Side-chain swaps in a nanobody against a bacterial DUF1064 protein

The starting design is a 116-residue nanobody (VHH), and the prediction finds no dependable way for it to sit on its target, a bacterial DUF1064 domain-containing protein. Every statement about binding here comes from scoring a predicted interface, so structures and outcomes alike are computed, not measured.

Target sequence: MSQRVYEDVGRGRYDINGKEMFFRSKWEANYALYLDFLVKQKQIKKWAYEEDTFIFDKIKFGTRSYKPDFKVYNEDKNFEYHEVKGHMTARSKTQIKRMAKYYPDIKLIIIDEDIYEDIKKKLGKMLKFY

Starting nanobody: QVQLVESGGGLVQPGGRLRLSCAASGFKGPIIMMQWYRQSPGTERELVAAILIDDGMTDYGDSVKGRFTISRDNAKTTVYLEMNSLKPEDTATYYCSAFANFKDYWGRGTQVTVSS

Predicted structure:
């Protein structure tokens, strides 16, 4: 029994504390609510959705690129990327491996189903997750 | 060093009242949420109440809604559980929990026994 279809069905516009934003899934929209809460709690400085694209220009068969879901900024100039994935596809696994190989200094955090569901269980009702 | 110290447990008659306290110390960053859980021998740990530390928003387990109240002090370092209309099925060890940086922290627990 797969839940991957339900994760993709939520593509559209969402209200994130008064700002209308487009997300490719309900999980991404809910994670944005969580990140926005972390800004309010002063655990992170700010966040952005799909802000950067990484190019793997040493790939022989065309340019392969990867756009992480979220860029998360800490209080100093440090940042990291968060990728919200309910299920790892072969394409996603390839992109993650290429990030580790070609951009080893870039911190990429995978928010898998276990992490997402734990956040939702603890905070989903209070943060009014969709 | 992180500490969560519960107090206020004890023996009380059915219909009685108790107030539990949990003092948090040693956290390096902000605590996002504090919670009360309870567990009787042979059962799974059950969420009783939760509070978001910064804005004070609360949530309750269905079995205690309307009878128990979670609150926090002005310094946001102590949370309380006011327990009213206590029943024998409320008998359990009550644990304080704090959520910060994707991690749960636990106190040692305090015993509440409701018996005539």
């Amino acid at each position: 029994m797969s839940q991957r279809v339900y994760e993709d069905v939520g593509r559209g516009r969402y209200d994130i504390n008064g700002k209308e934003m487009f997300f490719r899934s309900k999980w991404e929209a809910n994670y944005a609510l969580y990140l926005d809460f972390l800004v309010k709690q002063k655990q992170i400085k700010k966040w952005a959705y799909e802000e950067d694209t990484f190019i793997f220009d040493k790939i022989k068969f065309g340019t392969r690129s990867y756009k992480p879901d979220f860029k998360v900024y800490n209080e100093d100039k440090n940042f990291e990327y968060h990728e919200v994935k309910g299920h790892m596809t072969a394409r996603s696994k390839t992109q993650i491996k290429r990030m580790a190989k070609y951009y080893p200094d870039i911190k990429l955090i995978i928010i898998d189903e276990d992490i997402y569901e734990d956040i939702k269980k603890k905070l989903g009702k209070m943060l009014k997750f969709y | 060093q992180v500490q969560l110290v519960e107090s206020g447990g004890g023996l009380v008659q059915p219909g009685g009242r108790l107030r539990l306290s949990c003092a948090a110390s040693g956290f390096k960053g902000p605590i996002i949420m504090m919670q009360w859980y309870r567990q009787s021998p042979g059962t799974e740990r059950e969420l009783v109440a939760a509070i978001l530390i910064d804005d004070g928003m609360t949530d309750y387990g269905d079995s205690v809604k309307g009878r128990f109240t979670i609150s926090r002090d002005n310094a946001k370092t102590t949370v309380y559980l006011e327990m009213n209309s206590l029943k024998p099925e409320d008998t359990a060890t009550y644990y304080c929990s704090a959520f910060a940086n994707f991690k749960d922290y636990w106190g040692r627990g305090t015993q509440v026994t409701v018996s005539s």

Residues are numbered sequentially along each chain, not by an antibody numbering scheme. CDR1, CDR2 and CDR3 are the nanobody's three variable binding loops.

Q: What happens when F99K replaces an aromatic ring in the binder's CDR3 with a positively charged chain?

A: The variant is predicted to bind more weakly than the starting design, which remains the running best. Lysine offers less nonpolar surface than phenylalanine and is costlier to bury, but neither design is placed reliably enough for contacts to explain the result.

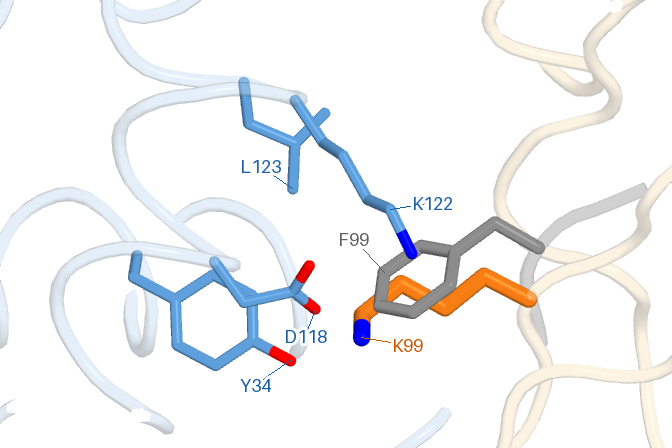
F99K with target Tyr34, Asp118, Lys122 and Leu123, showing the old side chain in gray, the new one in orange and the target's residues in blue. Throughout, dashed lines are the polar contacts of just the one model drawn; the description keeps to bonds found in a majority of the models.

Q: How does M33Q + A50G + T58S + D104E fare, with swaps in all three binder loops?

A: The modelled interaction gets weaker, and the set is dropped. Position 33 in CDR1 becomes more polar, positions 50 and 58 in CDR2 each lose a methyl group, and the acid at 104 in CDR3 lengthens. The pose is still uncertain, and no single swap can be blamed.

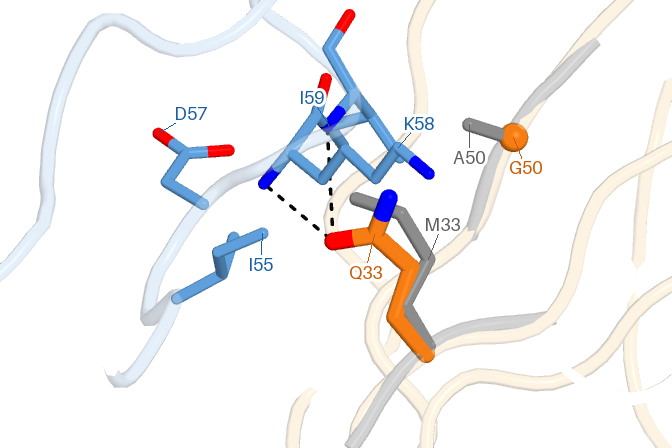
M33Q and A50G with target Ile55, Asp57, Lys58 and Ile59, the old binder superimposed on the new pose.

Q: P30A + I32P + T58V + D104L moves a proline within CDR1 and makes CDR2 and CDR3 more hydrophobic. What follows?

A: This variant is inferior by the score, so the starting design stays. Moving a proline can reshape a loop, but without a trustworthy placement for either design, the cause remains open.

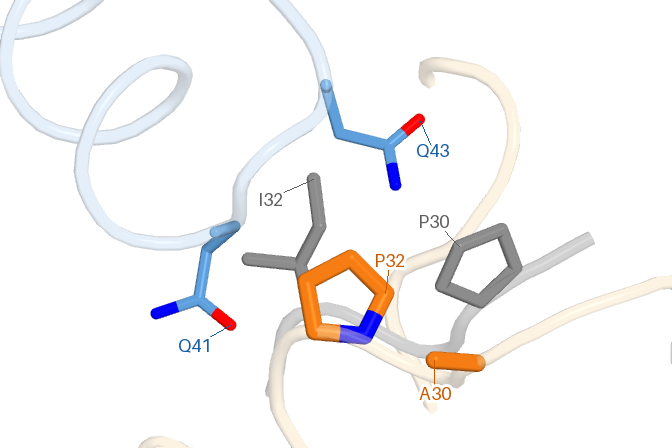
I32P and P30A with target Gln41 and Gln43, the old binder superimposed on the new pose.

Q: D54E lengthens an acidic side chain in CDR2 by one methylene group. Does that matter?

A: It is predicted to strengthen binding, and the variant becomes the running best. The nanobody now takes a well-defined position, with its Glu54 resting against Gln41 on a target helix. The charge is unchanged, so the extra reach or flexibility probably helps, although Asp54 has no reliable contacts to compare.

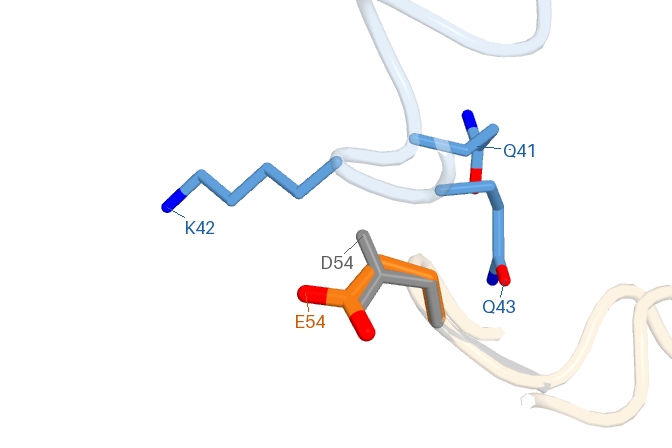
D54E with target Gln41, Lys42 and Gln43, the old binder superimposed on the new pose.

Q: With Glu54 carried forward, what does P30D in CDR1 do?

A: The swap is predicted to weaken binding and is discarded. Binder Pro30 lies against Gln43 in a target loop, whereas the Asp30 variant has no dependable placement. Aspartate both frees the backbone and adds a negative charge, and the charge may be poorly accommodated here.

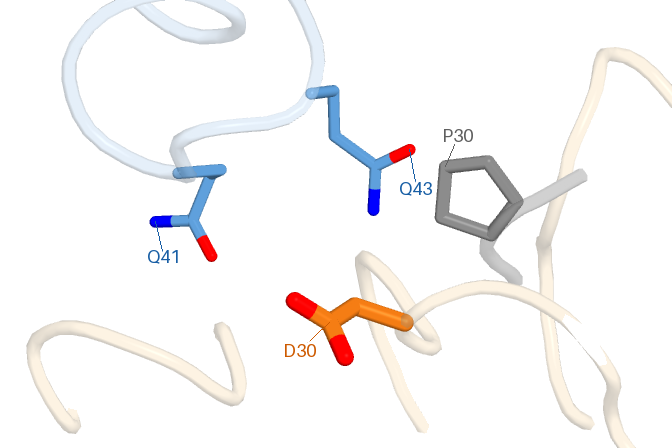
P30D with target Gln41 and Gln43.

Q: E54T puts a short, neutral, branched residue into CDR2. How does it compare with the running best?

A: It is predicted to bind more weakly, and Glu54 is kept. The glutamate meets target Gln41, but with threonine the pose becomes uncertain. Since aspartate and threonine both trail glutamate, a short side chain may simply fail to reach the target well.

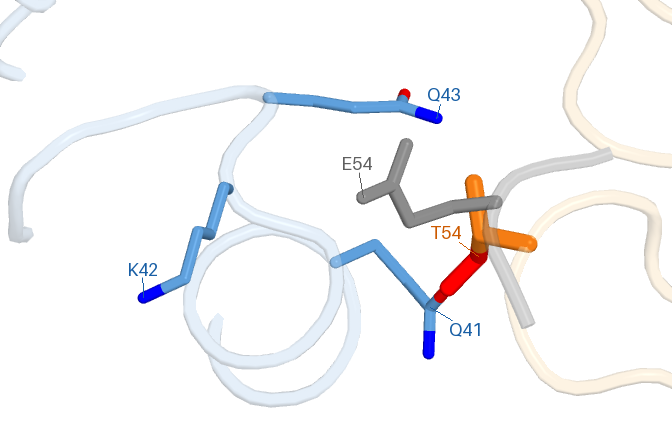
E54T with target Gln41, Lys42 and Gln43.

Q: What is the effect of F102Y, which adds a hydroxyl to a ring in CDR3?

A: The modelled interaction weakens, so the swap is left behind. Binder Phe102 nestles among target Tyr34, Ile111, Ile115 and Ile119, a largely hydrophobic patch. The tyrosine variant cannot be placed with confidence. A plausible reason is that the patch has neither room nor a convenient hydrogen-bond partner for the hydroxyl.

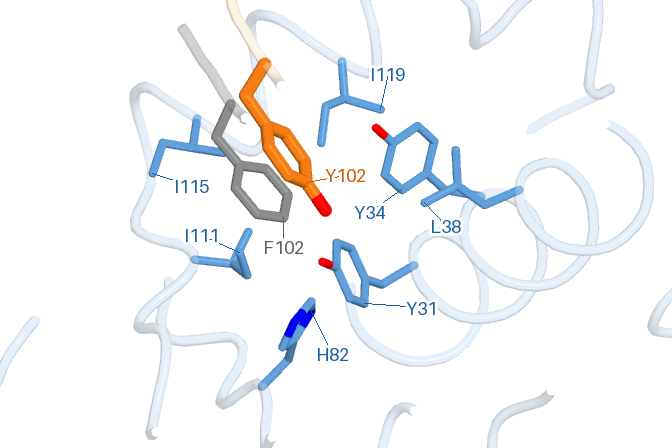
F102Y with target residues including Tyr34, Ile111, Ile115 and Ile119.

Q: Q35L + L52D + E54R + D59S puts a leucine in CDR1 and rearranges the charges of CDR2. What is the outcome?

A: The variant is far inferior by the score, and none of it is kept. In the running best, binder Leu52 lies against target Phe37 and Met126, binder Glu54 against target Gln41, and binder Asp59 against target Met126. Binder Gln35 only grazes target Lys122. The variant has no reliable pose. An acid facing nonpolar residues at 52 and a reversed charge at 54 are reasonable suspects, but neither is tested alone.

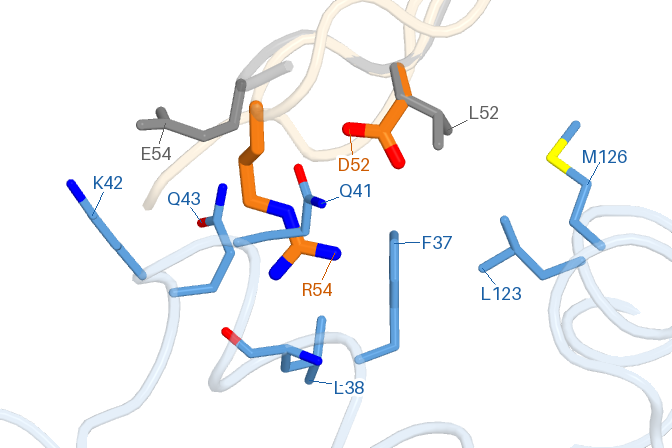
L52D and E54R with target residues including Phe37, Gln41, Lys42 and Met126, the variant superimposed on the earlier design's pose.

Q: What happens when P30E gives CDR1 a glutamate in place of proline?

A: Predicted binding is weaker, and Pro30 stays. Its contact with target Gln43 gives way to an uncertain pose, as it does with aspartate. Acids of both lengths fall behind, which suggests that charge matters more than reach at this position.

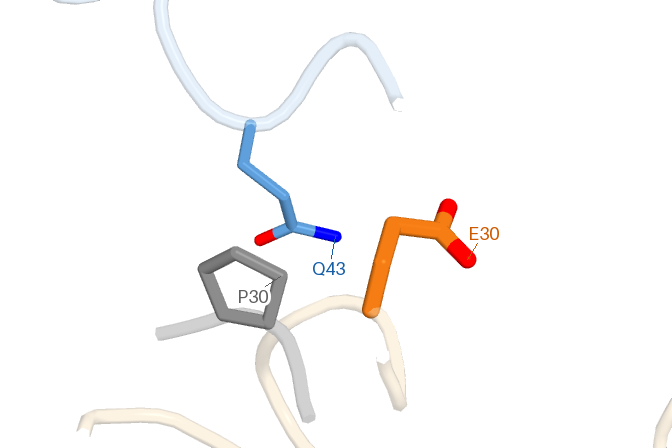
P30E with target Gln43.

Q: How does the design respond to P30A + M33K + Q35M + D59Y, three swaps in CDR1 and one in CDR2?

A: The modelled interaction gets much weaker, leaving the running best unchanged. Beforehand, binder Met33 leans on target Lys122 and Leu123, while binder Pro30 and Asp59 meet target Gln43 and Met126, respectively. Afterwards the placement is unreliable. A lysine at 33 could repel target Lys122 and suit Leu123 poorly, but its effect cannot be separated from the other swaps.

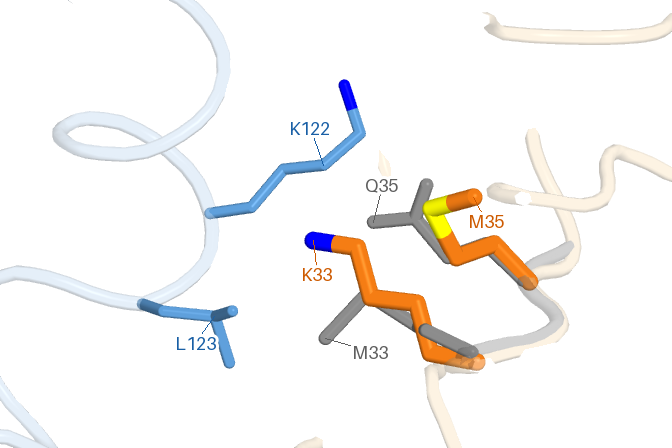
M33K and Q35M with target Lys122 and Leu123, the variant superimposed on the earlier design's pose.

Q: L52V trims a hydrophobic side chain in CDR2 by one carbon. What does that do?

A: The variant is predicted to bind much more tightly and becomes the running best. Binder Val52 touches target Phe37 and Met126, just as Leu52 does, so the contacts do not explain the large gain. Perhaps the more compact valine fits better against these two helical residues while keeping the contact nonpolar.

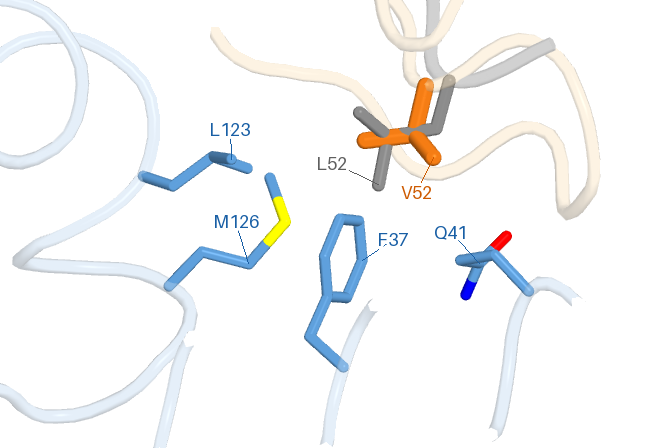
L52V with target Phe37, Gln41, Leu123 and Met126.

Q: On the design carrying Val52 and Glu54, I32L shifts the branch point of a CDR1 side chain. What results?

A: The modelled interaction gets stronger, and Leu32 joins the running best. Binder Ile32 touches target Phe37 and Gln43; leucine keeps those and also reaches target Tyr34, Leu38 and Gln41. Its shape appears to suit this helical face better.

Contacts shift elsewhere too. Binder Glu54 gains a salt bridge to target Lys42, binder Val52 reaches target Gln41, and binder Phe102 exchanges target Ile109 for Ile119. Binder Met33 and Phe99 lose touch with target Lys122 and Ile119, respectively.

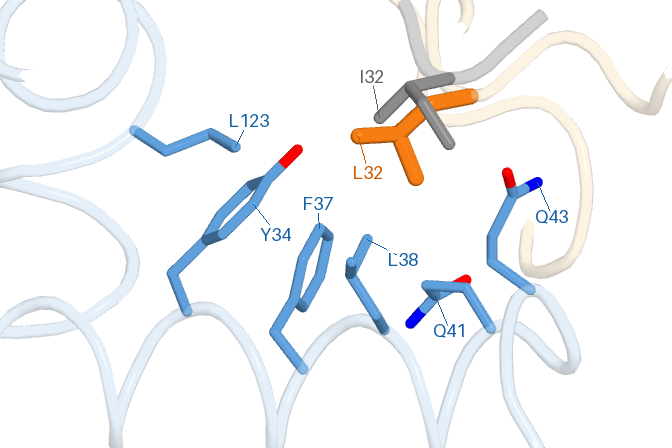
I32L with target Tyr34, Phe37, Leu38, Gln41, Gln43 and Leu123.

Q: P30Q places a neutral amide in CDR1. How does it fare?

A: Predicted binding is about the same, so Pro30 is retained. Where proline rests against target Gln43, binder Gln30 makes a hydrogen bond to it involving the backbone. Proline therefore seems dispensable, which fits the idea that charge is the trouble with the acids, though those are tested on an earlier design.

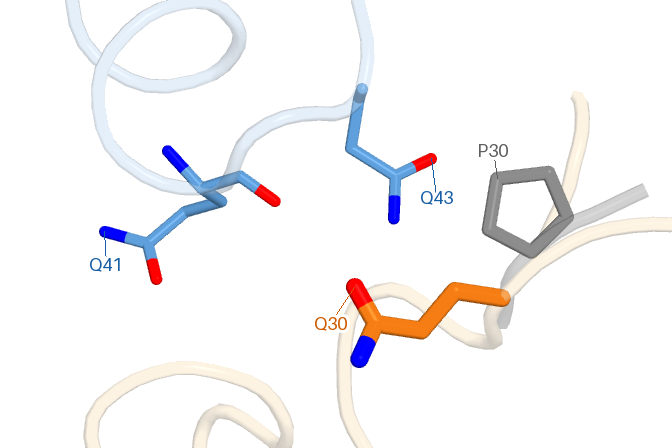
P30Q with target Gln41 and Gln43.

Q: What comes of D104T, which replaces an acid in CDR3 with a small hydroxyl-bearing residue?

A: The variant is roughly level by the score and is not adopted. Binder Asp104 forms a salt bridge with target Lys122 but sits near the like charge of target Asp118. Thr104 hydrogen-bonds to both and lies against the lysine, while binder Phe99 regains target Ile119. Losing an attraction and a repulsion together may leave little net change.

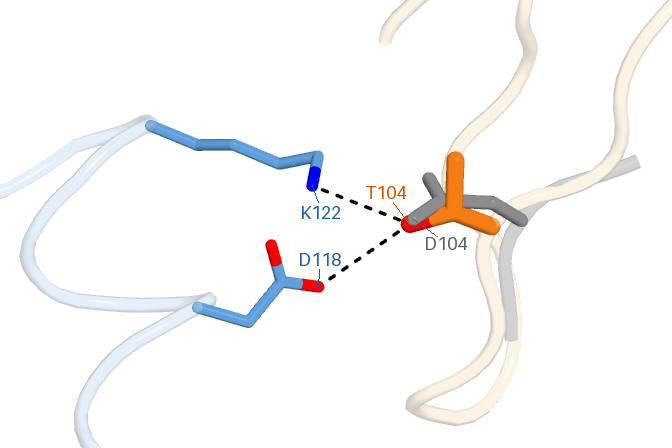
D104T with target Asp118 and Lys122.

Q: G29F + D55S + F102L + D104T adds a ring to CDR1, removes an acid from CDR2, and removes a ring and an acid from CDR3. What is the net effect?

A: The combination is superior by the score and becomes the running best. Binder position 29 makes no lasting target contact as either glycine or phenylalanine. Binder Ser55 hydrogen-bonds to target Gln41, as Asp55 does, and adds a backbone hydrogen bond to it. Binder Leu102 meets target Tyr34 and Ile115, where Phe102 meets His82, Ile111, Ile115 and Ile119.

Binder Thr104 again replaces charge interactions with hydrogen bonds to target Asp118 and Lys122. Elsewhere, binder Met33 regains target Lys122, and binder Phe99 picks up target Tyr34. D104T alone makes little difference, so the gain probably involves the other swaps or their interplay, and none can be singled out.

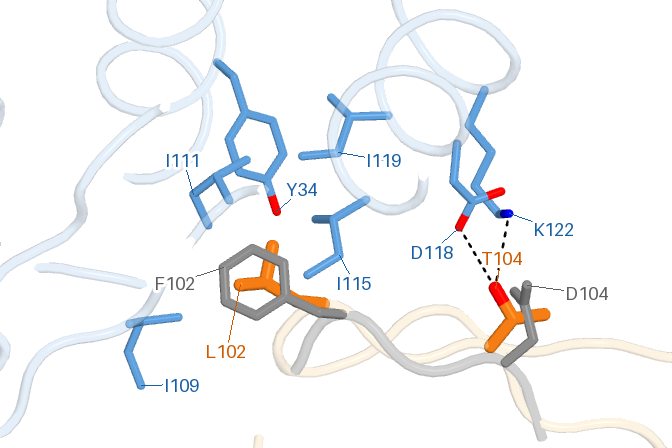
F102L and D104T with target residues including Tyr34, Ile115, Asp118 and Lys122.

The best design overall carries G29F + I32L + L52V + D54E + D55S + F102L + D104T. It is predicted to bind far more tightly than the starting design, and its interface is modelled with confidence.

Final nanobody: QVQLVESGGGLVQPGGRLRLSCAASGFKFPILMMQWYRQSPGTERELVAAIVIESGMTDYGDSVKGRFTISRDNAKTTVYLEMNSLKPEDTATYYCSAFANLKTYWGRGTQVTVSS

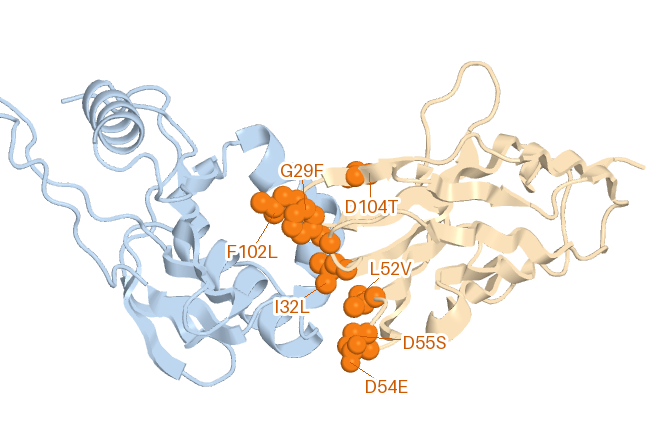
The whole final complex, with the target in pale blue, the binder in pale orange and the side chains that differ from the start as orange spheres.

The predictions favor a binder that covers this target's helical surface with well-fitting nonpolar side chains. The clearest preferences are valine at binder position 52, against target Phe37 and Met126, and leucine at 32, against target Phe37, Leu38, Gln41 and Gln43. Binder Phe99 and a nonpolar residue at 102, leucine or phenylalanine, cover the patch around target Tyr34, Ile115 and Ile119. Binder Met33 adds contact with target Lys122 and Leu123, and binder Met57 with target Met126, though neither is tested alone.

Around this core, the predictions favor glutamate at binder position 54, long enough to reach target Gln41 and Lys42, and an uncharged proline or glutamine at 30, beside target Gln43. The final model also has hydrogen bonds from binder Ile31 to target Gln43, from binder Ser55 to target Gln41, and from binder Thr104 to target Asp118 and Lys122, plus a salt bridge between binder Asp59 and target Lys125. None of these is shown to help by itself.

The predictions disfavor an acid at binder position 30, a short side chain at 54, tyrosine at 102 and lysine at 99. Aspartate at 52, arginine at 54 and lysine at 33 also look worth avoiding, although that evidence comes only from combined swaps.